# Shaping an antibody Fv against a DUF2963 protein

The target is a DUF2963 domain-containing protein from Candidatus Phytoplasma sp. AldY-WA1.

Target sequence: MKFKKHTRKHGYKIIEEYNSNNQLIKQTTYYTDDKTIWYITEYNEHGKLIKETTYNFDGTINCIKEFNEDKKIIKKTCYYFNYKTI

Starting antibody Fv: VH: EVQLQQSGPDLVKPGASVKISCKTSGYTFTNYVMHWVKQSHGKSLEWIGGIYPKKDIVSYNQKFKDKATMTVDKSSSTGYMELRSLTSEDSAVYYCTRSPVNPSSPYRFDYWGQGTLVTVSS VL: DIQMTQTTSSLSASLGDRVTITCSASQGIDYMLNWYQQKPDGTVKLLIYYASKLHSGVPSRFSGSGSGTDYSLTISNLEPEDIATYYCQQYDSIVWTFGGGTKLEIK

Here is the predicted structure of the unmutated complex.
Amino acid sequence: MKFKKHTRKHGYKIIEEYNSNNQLIKQTTYYTDDKTIWYITEYNEHGKLIKETTYNFDGTINCIKEFNEDKKIIKKTCYYFNYKTI
Amino acid sequence: EVQLQQSGPDLVKPGASVKISCKTSGYTFTNYVMHWVKQSHGKSLEWIGGIYPKKDIVSYNQKFKDKATMTVDKSSSTGYMELRSLTSEDSAVYYCTRSPVNPSSPYRFDYWGQGTLVTVSS
Amino acid sequence: DIQMTQTTSSLSASLGDRVTITCSASQGIDYMLNWYQQKPDGTVKLLIYYASKLHSGVPSRFSGSGSGTDYSLTISNLEPEDIATYYCQQYDSIVWTFGGGTKLEIK
């Protein structure tokens, strides 16, 4: 069964999501307004980072990074003027 | 003309606090993120954090989360950074600067304040 | 955090020289790199953004290049006003970081 845990690290609001095996699969970290998402990290069943999504100060998406098990970027999509992806 | 005008230098005692101001002109204050940057003598620049005046939200470099507090006054187009519990390691020049808010253009610090020297006496 | 390294902390060159300053990142940063000039009086100015784009009002003798982890700033015809320290800065990670700086002196 999946469950969510609200916590606070270094003053930031954090929502942690766990799978039925009590393993962290997703962490959402907020800016100091506790409403605007700053970044999201997602993990596989082995605790390895597989995805990182960062957000701009206005709440729009900055970059989405996907990783292999060696922590190398296998896909990167960034949103800014004249550029969208690698 | 875009300008960021910082408050003058401060000589302070250990354990005290200092508040640095950054008064802006020549642009819409709420359309940019204000950032603060530390430069210790003979050392590199360190990003402290950014504050978005429109939403009054902050992100800190976690190294500085317990040291620095950034605020803004939208009515005067002025940002502030308070440094607390000062030690000799806080002696540095502190800059304010700005960046774009979103991906309409690449992030960059295109205009900088003149810097504020903080000296913590022993 | 992404560590930015400028291995050359100081260099001297003559007027008219071509000077190249290097910067390397601890991981690929996909052109999300800026170059700043800090004059001896402490004034900081943006030179290059997004690895190679020239900021408005910056002389065309400044150029940027690189990809992945390795980037460089080139000054093609060194002038007296180029006495400064040059910093790279990445914005690809959650925490933005600067290189250690390269101080340029003219003989």
């Amino acid at each position: 069964m999946k469950f969510k845990k609200h916590t606070r690290k270094h003053g930031y609001k954090i929502i942690e999501e766990y799978n039925s095996n009590n393993q962290l699969i997703k962490q959402t970290t907020y800016y100091t307004d506790d409403k605007t998402i700053w970044y999201i990290t997602e993990y596989n069943e082995h605790g390895k980072l597989i995805k990182e999504t960062t957000y701009n100060f206005d709440g729009t998406i900055n970059c989405i990074k996907e990783f292999n098990e060696d922590k190398k970027i296998i896909k990167k999509t960034c949103y800014y003027f004249n550029y969208k992806t690698i | 003309e875009v300008q960021l005008q910082q408050s003058g230098p401060d000589l302070v005692k250990p354990g005290a606090s200092v508040k640095i101001s950054c008064k802006t002109s020549g642009y819409t204050f709420t359309n940019y993120v204000m950032h603060w940057v530390k430069q210790s003598h003979g050392k590199s620049l360190e990003w402290i954090g950014g504050i978005y005046p429109k939403k009054d939200i902050v992100s800190y470099n976690q190294k500085f989360k317990d040291k620095a507090t950034m605020t803004v006054d939208k009515s005067s187009s002025t940002g502030y950074m308070e440094l607390r519990s000062l030690t000799s390691e806080d002696s540095a020049v502190y800059y304010c600067t700005r960046s774009p808010v979103n991906p309409s253009s690449p992030y960059r610090f295109d205009y900088w304040g003149q810097g504020t020297l903080v000296t913590v006496s022993s | 955090d992404i560590q930015m390294t400028q291995t050359t902390s100081s260099l001297s060159a003559s007027l008219g020289d071509r000077v190249t300053i290097t910067c390397s990142a601890s991981q690929g940063i996909d052109y999300m790199l800026n170059w700043y000039q800090q004059k001896p009086d402490g004034t900081v100015k943006l030179l290059i953004y997004y690895a190679s784009k020239l900021h408005s009002g910056v002389p065309s003798r400044f150029s940027g290049s690189g990809s992945g982890t390795d980037y460089s700033l080139t000054i093609s015809n060194l002038e007296p006003e180029d006495i400064a320290t040059y910093y790279c800065q990445q914005y690809d990670s959650i925490v933005w970081t600067f290189g250690g700086g390269t101080k340029l002196e003219i003989k």

Binder residues carry H: (heavy chain) or L: (light chain), while target residues have no prefix. Numbering is sequential along each chain. All structures and binding effects here are inferred by computation rather than measured.

The site spans strands and loops. Heavy-chain loops surround Phe57 and Asp58, with CDR-H2 extending toward Tyr31 and Trp38, and CDR-H3 toward Asn56 and the aromatic run Tyr79–Phe81. The light chain meets Lys65 and Lys76 with aspartates.

## Mutant 1

The replacements are H:Tyr52Arg, H:Lys55Arg and H:Val101Ala. Initially, H:Tyr52 rests against Phe57 and Asp58, H:Lys55 hydrogen-bonds to the Asp58 backbone, and H:Val101 touches Asp58.

Relative to the starting design, this combination seems to disfavor complex formation. No reliable pose emerges, so lost aromatic and aliphatic packing is only a possible reason.

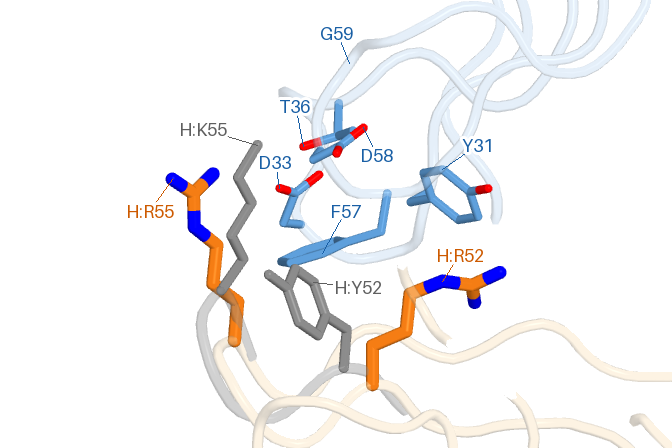
H:Lys55Arg and H:Tyr52Arg near Phe57 and Asp58, with old side chains gray, new ones orange and target residues blue. Throughout, dashed lines are the polar contacts of just the one model drawn; the text follows the consensus of the predictions, so the two can differ.

## Mutant 2

H:Lys55Gln changes the partner of the Asp58 backbone, and H:Ser105Gly removes a side chain that grazes Phe81.

The mutant's affinity is estimated to be lower than that of the starting design. Its placement is uncertain, so contacts offer no explanation. Losing positive charge near Asp58 or loosening CDR-H3 might contribute.

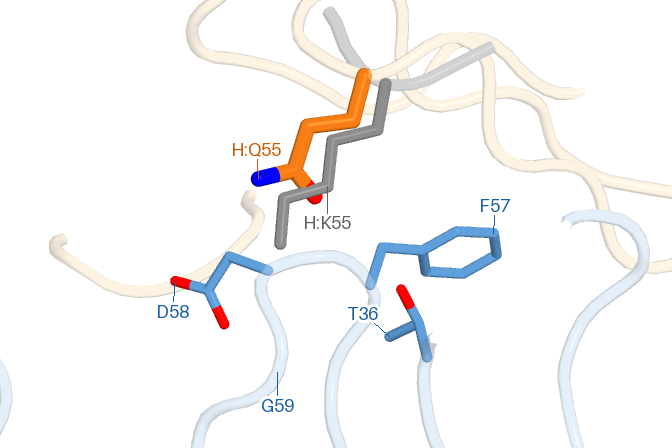
H:Lys55Gln near Thr36, Phe57 and Asp58.

## Mutant 3

Here H:Val33Ile, H:Lys55Tyr and H:Ser59Tyr come together. The valine touches Phe57, the lysine bonds to the Asp58 backbone, and the serine lies against Tyr31, Trp38 and Phe57.

Relative to the starting design, this mutant probably binds far worse. Added bulk may crowd Phe57, although the complex is too uncertain to show this.

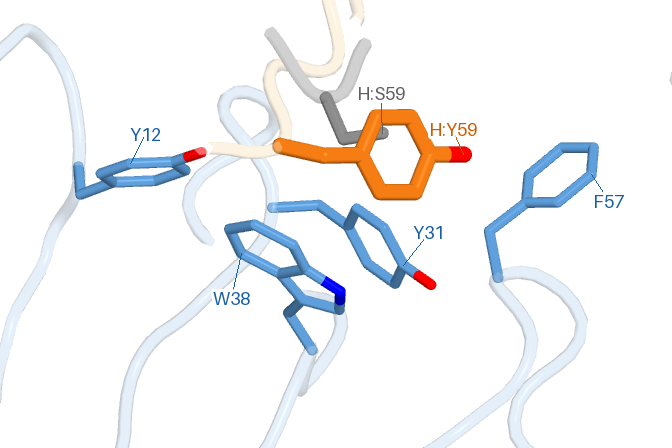
H:Ser59Tyr among Tyr12, Tyr31, Trp38 and Phe57.

## Mutant 4

H:Ser59Arg changes the same serine, and H:Pro103Asn replaces a CDR-H3 proline that contacts Tyr79 and Tyr80 and shares a backbone hydrogen bond with Phe81.

Relative to the starting design, the pair is predicted to strongly favor complex formation, and both replacements are carried forward.

H:Arg59 keeps the serine's aromatic neighbors. H:Asn103 hydrogen-bonds to Asn62 and the Tyr79 backbone, while its own backbone bonds to Asn56. Phe57 gains contact with H:His35 and a backbone bond with H:Val101, although L:Met32 leaves Cys78 and Tyr80. Unlike proline, asparagine offers a backbone NH and a side-chain amide, which plausibly suit this polar patch. Neither replacement is tested alone, so the credit cannot be divided.

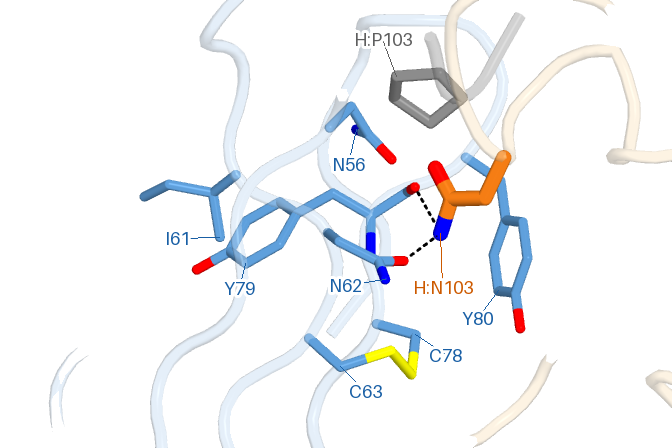
H:Pro103Asn near Asn56, Asn62, Tyr79 and Tyr80.

## Mutant 5

Next come H:Gly50Glu, H:Val58Ala and H:Val101Ala. H:Gly50 scarcely reaches Phe57, the H:Val58 backbone bonds to Thr32, and H:Val101 bonds to the Phe57 backbone while touching Asp58.

Affinity is estimated to be lower than that of the best design so far. The pose shifts: H:Glu50 meets Phe57 and H:Ala58 bonds to Thr32, but H:Ala101 has no lasting contact, and H:Tyr52 loses Asp58. Fitting glutamate into a glycine's space, or shortening H:Val101, may unsettle the grip on this loop.

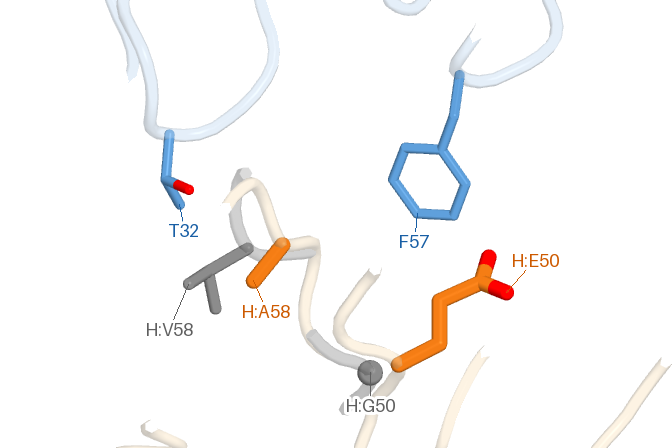
H:Val58Ala and H:Gly50Glu with Thr32 and Phe57.

## Mutant 6

H:Arg59Tyr and H:Ser104Tyr introduce aromatic rings. The arginine contacts Tyr31, Trp38 and Phe57; the serine touches Tyr80 and Phe81 and bonds to the latter's backbone.

Relative to the best design so far, this mutant probably binds about the same, and it is not kept. H:Tyr59 loses Tyr31, while H:Tyr104 meets Thr60, Tyr79 and Tyr80 and bonds to the Ile61 backbone. Gains and losses may cancel. Tyrosine at H:59, also present in mutant 3, appears tolerable in this setting.

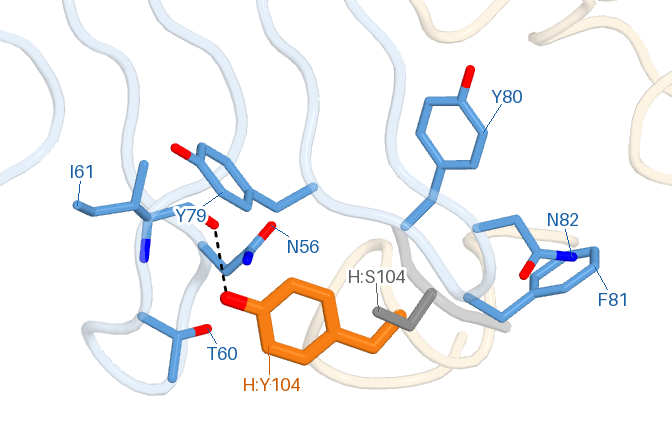
H:Ser104Tyr near Thr60, Ile61, Tyr79 and Tyr80.

## Mutant 7

This mutant combines H:Val58Leu, H:Ser104Arg and H:Tyr107Pro. The valine's backbone bonds to Thr32, the serine contacts Tyr80 and Phe81, and the tyrosine bonds to Asn56 and touches Phe57.

Compared with the best design so far, the combination seems to disfavor complex formation. H:Leu58 retains Thr32, but H:Arg104 finds no stable partner and H:Pro107 only brushes Tyr80. The backbone bonds from H:Val101 to Phe57 and H:Asn103 to Asn56 also disappear, suggesting a wider disturbance of CDR-H3.

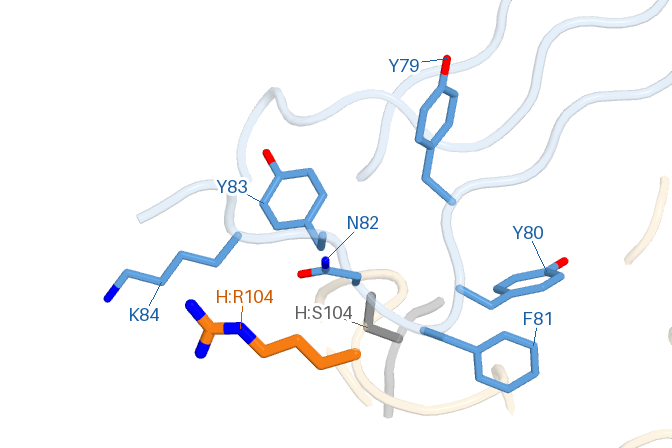
H:Ser104Arg near Tyr79, Tyr80 and Phe81.

## Mutant 8

H:Ile57Ala, H:Val58Thr and H:Arg59Asn alter consecutive CDR-H2 residues. The isoleucine touches Tyr31, Asp33 and Phe57, the valine bonds to Thr32, and the arginine lies against Tyr31, Trp38 and Phe57.

The mutant's affinity is estimated to be higher than that of the best design so far, and all three replacements are kept.

H:Ala57 retains Tyr31, H:Thr58 rests against Thr32 with a backbone-to-backbone bond, and H:Asn59 keeps the arginine's aromatic neighbors. H:Lys55 switches its bond from Asp58 to Thr36. Smaller side chains at H:57 and H:59 may let the two backbones settle together.

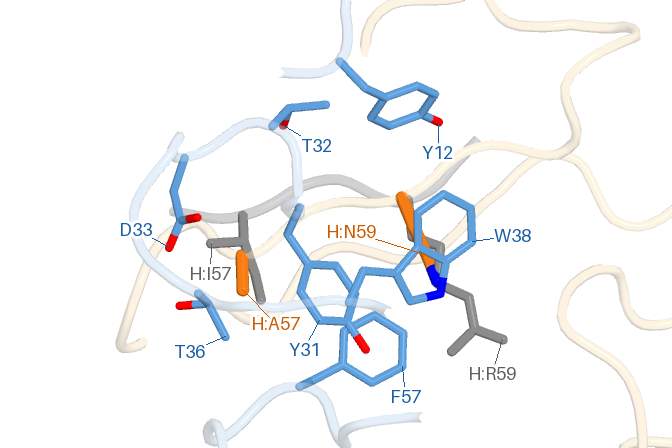
H:Arg59Asn and H:Ile57Ala near Tyr31, Asp33, Trp38 and Phe57.

## Mutant 9

H:Asn59Asp puts a charge beside Tyr31, Trp38 and Phe57. H:Asn103Ser shortens a residue that bonds to Asn56 and Asn62 and touches Tyr80.

Relative to the best design so far, the pair probably binds far worse. H:Asp59 bonds to the Thr32 backbone but loses Trp38, and H:Ser103 merely grazes Tyr80. Serine seems too short for the polar network, and stripping water from a carboxylate among aromatic rings may add a cost.

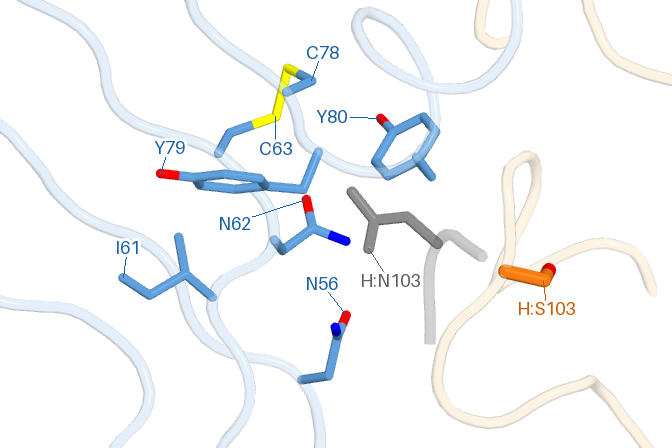
H:Asn103Ser near Asn56, Asn62 and Tyr80.

## Mutant 10

H:Asn103Thr again changes the partner of Asn56 and Asn62, while L:Asp30Phe replaces a CDR-L1 residue salt-bridged to Lys76.

Against the best design so far, these replacements seem to strongly disfavor complex formation. H:Thr103 touches Asn62 and Tyr80 and bonds to the Tyr79 backbone, but bonds to neither asparagine. L:Phe30 contacts Lys76 without pairing with its charge. Either loss of polar interactions could matter.

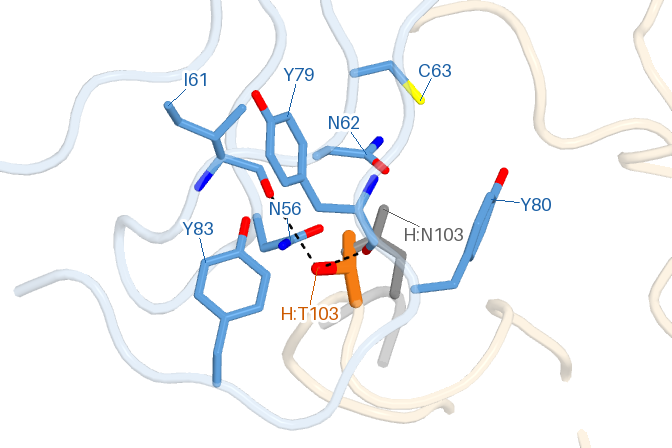
H:Asn103Thr near Asn56, Asn62, Tyr79 and Tyr80.

## Mutant 11

The replacements are H:Val101Met, L:Asp30Gly and L:Tyr50Leu. The old residues respectively bond to the Phe57 backbone, pair with Lys76 and touch Phe81.

Affinity is estimated to be close to that of the best design so far, which stays in place. H:Met101 preserves the backbone bond and contacts Asp58, while L:Gly30 hardly reaches Lys76 and L:Leu50 has no consistent partner. The L:Asp30 salt bridge thus looks dispensable, unless methionine compensates. This points tentatively to H:Asn103Thr as the larger problem in mutant 10.

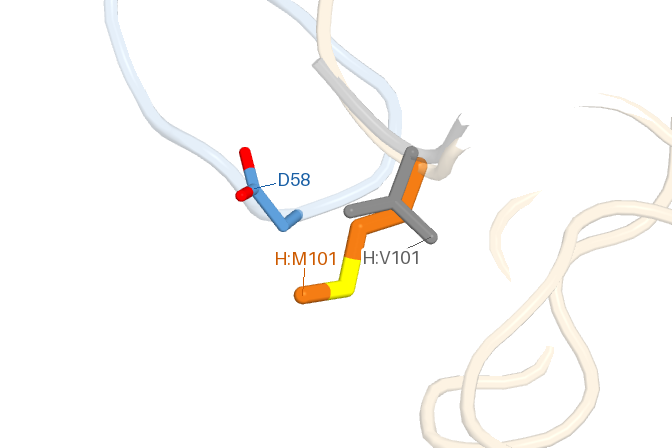
H:Val101Met beside Asp58.

## Mutant 12

Here H:Tyr52Met joins H:Asp56Asn and L:Asp92Asn. H:Tyr52 contacts Phe57 and Asp58, and H:Asp56 skims Thr32 and Asp33. In CDR-L3, L:Asp92 forms salt bridges with Lys65 and Lys76.

Relative to the best design so far, this mutant probably binds far worse. Both new heavy-chain residues keep the old contacts. L:Asn92 retains a backbone bond to Lys65 and hydrogen-bonds to Lys76, but the salt bridges are gone. Lost charge pairing is the most visible explanation, although removing the H:Tyr52 ring may also count.

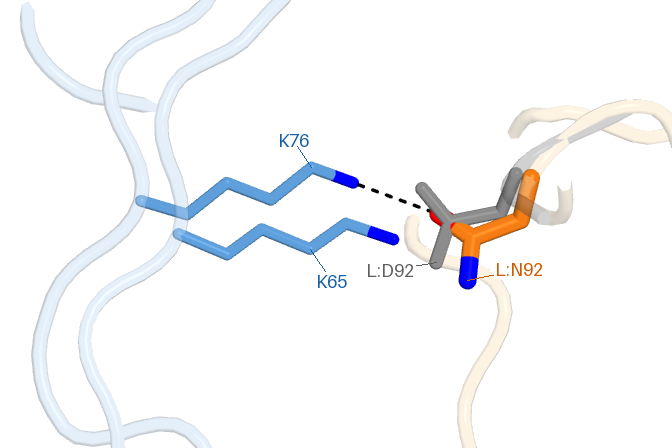
L:Asp92Asn with Lys65 and Lys76.

## Mutant 13

This mutant carries H:Tyr52Pro, H:Asn59Glu and L:Asp30Asn. The tyrosine touches Phe57 and Asp58, the asparagine meets Tyr31, Trp38 and Phe57, and the aspartate pairs with Lys76.

Compared with the best design so far, the set seems to strongly disfavor complex formation. The binder cannot be placed with confidence. Proline might distort CDR-H2, and glutamate might suit the aromatic patch poorly.

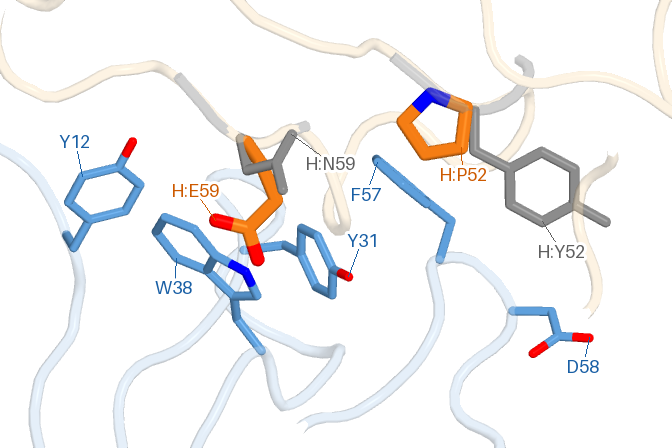
H:Asn59Glu and H:Tyr52Pro, overlaid on the earlier design's pose, near Tyr31, Trp38, Phe57 and Asp58.

## Mutant 14

H:Asn59Gln lengthens the amide beside Tyr31, Trp38 and Phe57. H:Asn102Ser shortens a residue that touches Asn56 and bonds to Asp58, and L:Tyr50Asp removes a ring from beside Phe81.

The mutant's affinity is estimated to be far lower than that of the best design so far. H:Gln59 keeps its neighbors, but H:Ser102 loses Asp58 and L:Asp50 only brushes Tyr80. H:Asn103 also loses a bond to Asn62, so weakened CDR-H3 bonding is a plausible contributor.

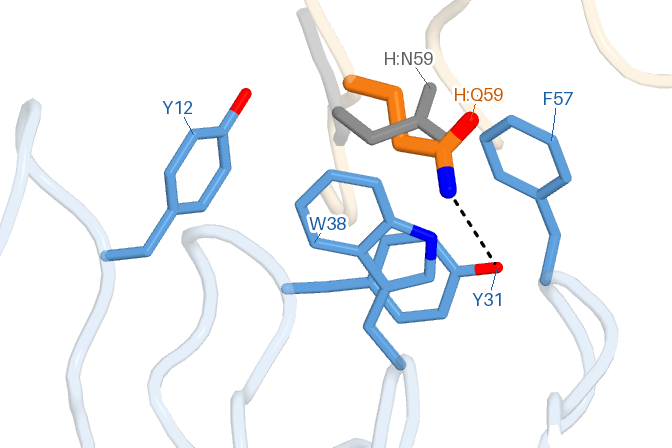
H:Asn59Gln among Tyr12, Tyr31, Trp38 and Phe57.

## Mutant 15

The replacements are H:Thr58Ala, H:Pro106Leu and L:Ile94Leu. The threonine pairs backbones with Thr32, the proline touches Phe81, and the isoleucine contacts Trp38, Tyr39 and Glu52.

Relative to the best design so far, this mutant is predicted to bind better, and all three replacements are carried forward.

H:Ala58 holds Thr32 through backbone bonds, H:Leu106 rests against Tyr80, and L:Leu94 keeps Trp38 and Tyr39 while leaving Glu52. H:Tyr107 regains Phe57, although H:Asn103 gives up some hydrogen bonding. The leucines may fit the aromatic surfaces better, but their effects are not isolated. H:Ala58 also occurs in mutant 5, so it does not guarantee a gain.

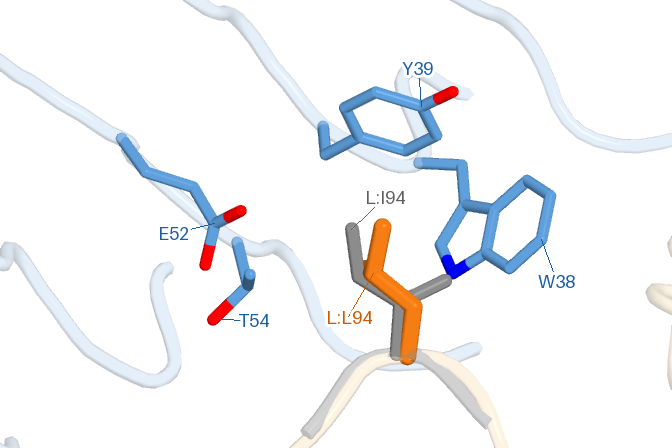
L:Ile94Leu near Trp38, Tyr39, Glu52 and Thr54.

## Mutant 16

Here H:Tyr52Phe, H:Ala57Asp and L:Leu94Phe are combined. The tyrosine contacts Phe57 and Asp58, the alanine Tyr31 and Asp33, and the leucine Trp38 and Tyr39.

Against the best design so far, they seem to strongly disfavor complex formation. H:Phe52 keeps its partners, but H:Asp57 sits close to the like charge of Asp33. L:Phe94 loses Tyr39, and nearby L:Asp92 loses its bonds to Lys65. Charge repulsion and a disturbed CDR-L3 are both plausible causes.

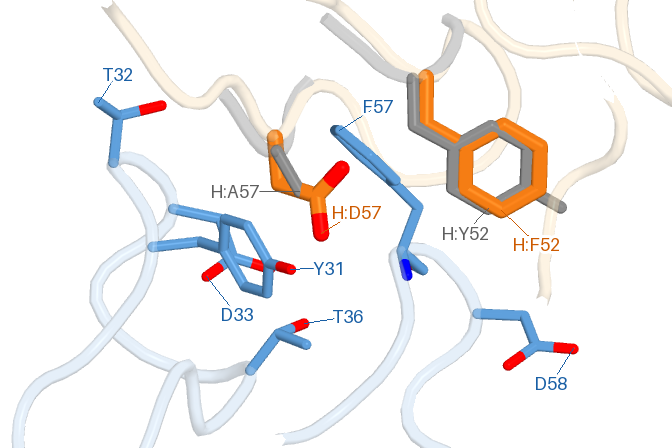
H:Ala57Asp and H:Tyr52Phe near Tyr31, Asp33, Phe57 and Asp58.

## Mutant 17

This mutant combines H:Asn102Ser, H:Tyr107Ala and L:Asp92Asn. The asparagine bonds to Asp58, the tyrosine bonds to Asn56 and touches Phe57, and the aspartate pairs with Lys65 and Lys76.

Affinity is estimated to be lower than that of the best design so far. H:Ser102 scarcely reaches Asp58, H:Ala107 makes no lasting contact, and L:Asn92 offers hydrogen bonds without salt bridges. The losses echo mutants 7, 12 and 14, supporting a role for these polar contacts.

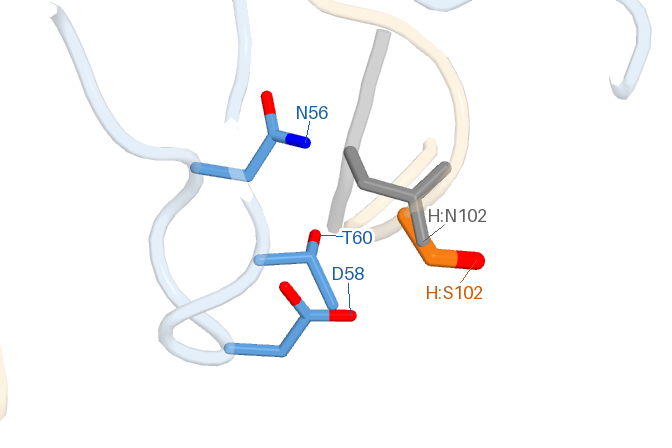
H:Asn102Ser near Asn56, Asp58 and Thr60.

## What this target wants from a binder

Mutant 15 is the best design overall, with a confidently modelled interface and predicted binding far better than at the start. Its net replacements are H:Ile57Ala, H:Val58Ala, H:Ser59Asn, H:Pro103Asn, H:Pro106Leu and L:Ile94Leu.

Final sequence: VH: EVQLQQSGPDLVKPGASVKISCKTSGYTFTNYVMHWVKQSHGKSLEWIGGIYPKKDAANYNQKFKDKATMTVDKSSSTGYMELRSLTSEDSAVYYCTRSPVNNSSLYRFDYWGQGTLVTVSS VL: DIQMTQTTSSLSASLGDRVTITCSASQGIDYMLNWYQQKPDGTVKLLIYYASKLHSGVPSRFSGSGSGTDYSLTISNLEPEDIATYYCQQYDSLVWTFGGGTKLEIK

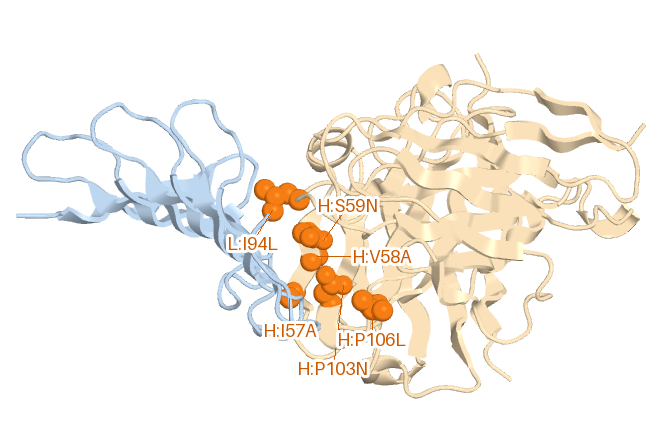
The whole final complex, with the target pale blue, the binder pale orange and side chains that differ from the start as orange spheres.

Every mutant changes several residues, so preferences at single positions remain inferences. In CDR-H3, the predictions favor asparagines at H:102 and H:103, hydrogen-bonding to Asp58, Asn56 and Asn62. They also favor surrounding Phe57 with H:Val33, H:His35, H:Tyr52 and H:Tyr107, supported by a backbone bond from H:101.

In CDR-H2, the favored residues are compact and neutral: alanine at H:57, asparagine at H:59, and between them a residue whose backbone pairs with Thr32. Leucines at H:106 and L:94 appear to suit Tyr80 and the Trp38–Tyr39 surface, respectively. Negative charge at L:92, facing Lys65 and Lys76, seems more valuable than at L:30.

The predictions argue against acidic residues at H:57 or H:59, shorter side chains at H:102 or H:103, losing the ring at H:52 or H:107, and neutralizing L:Asp92.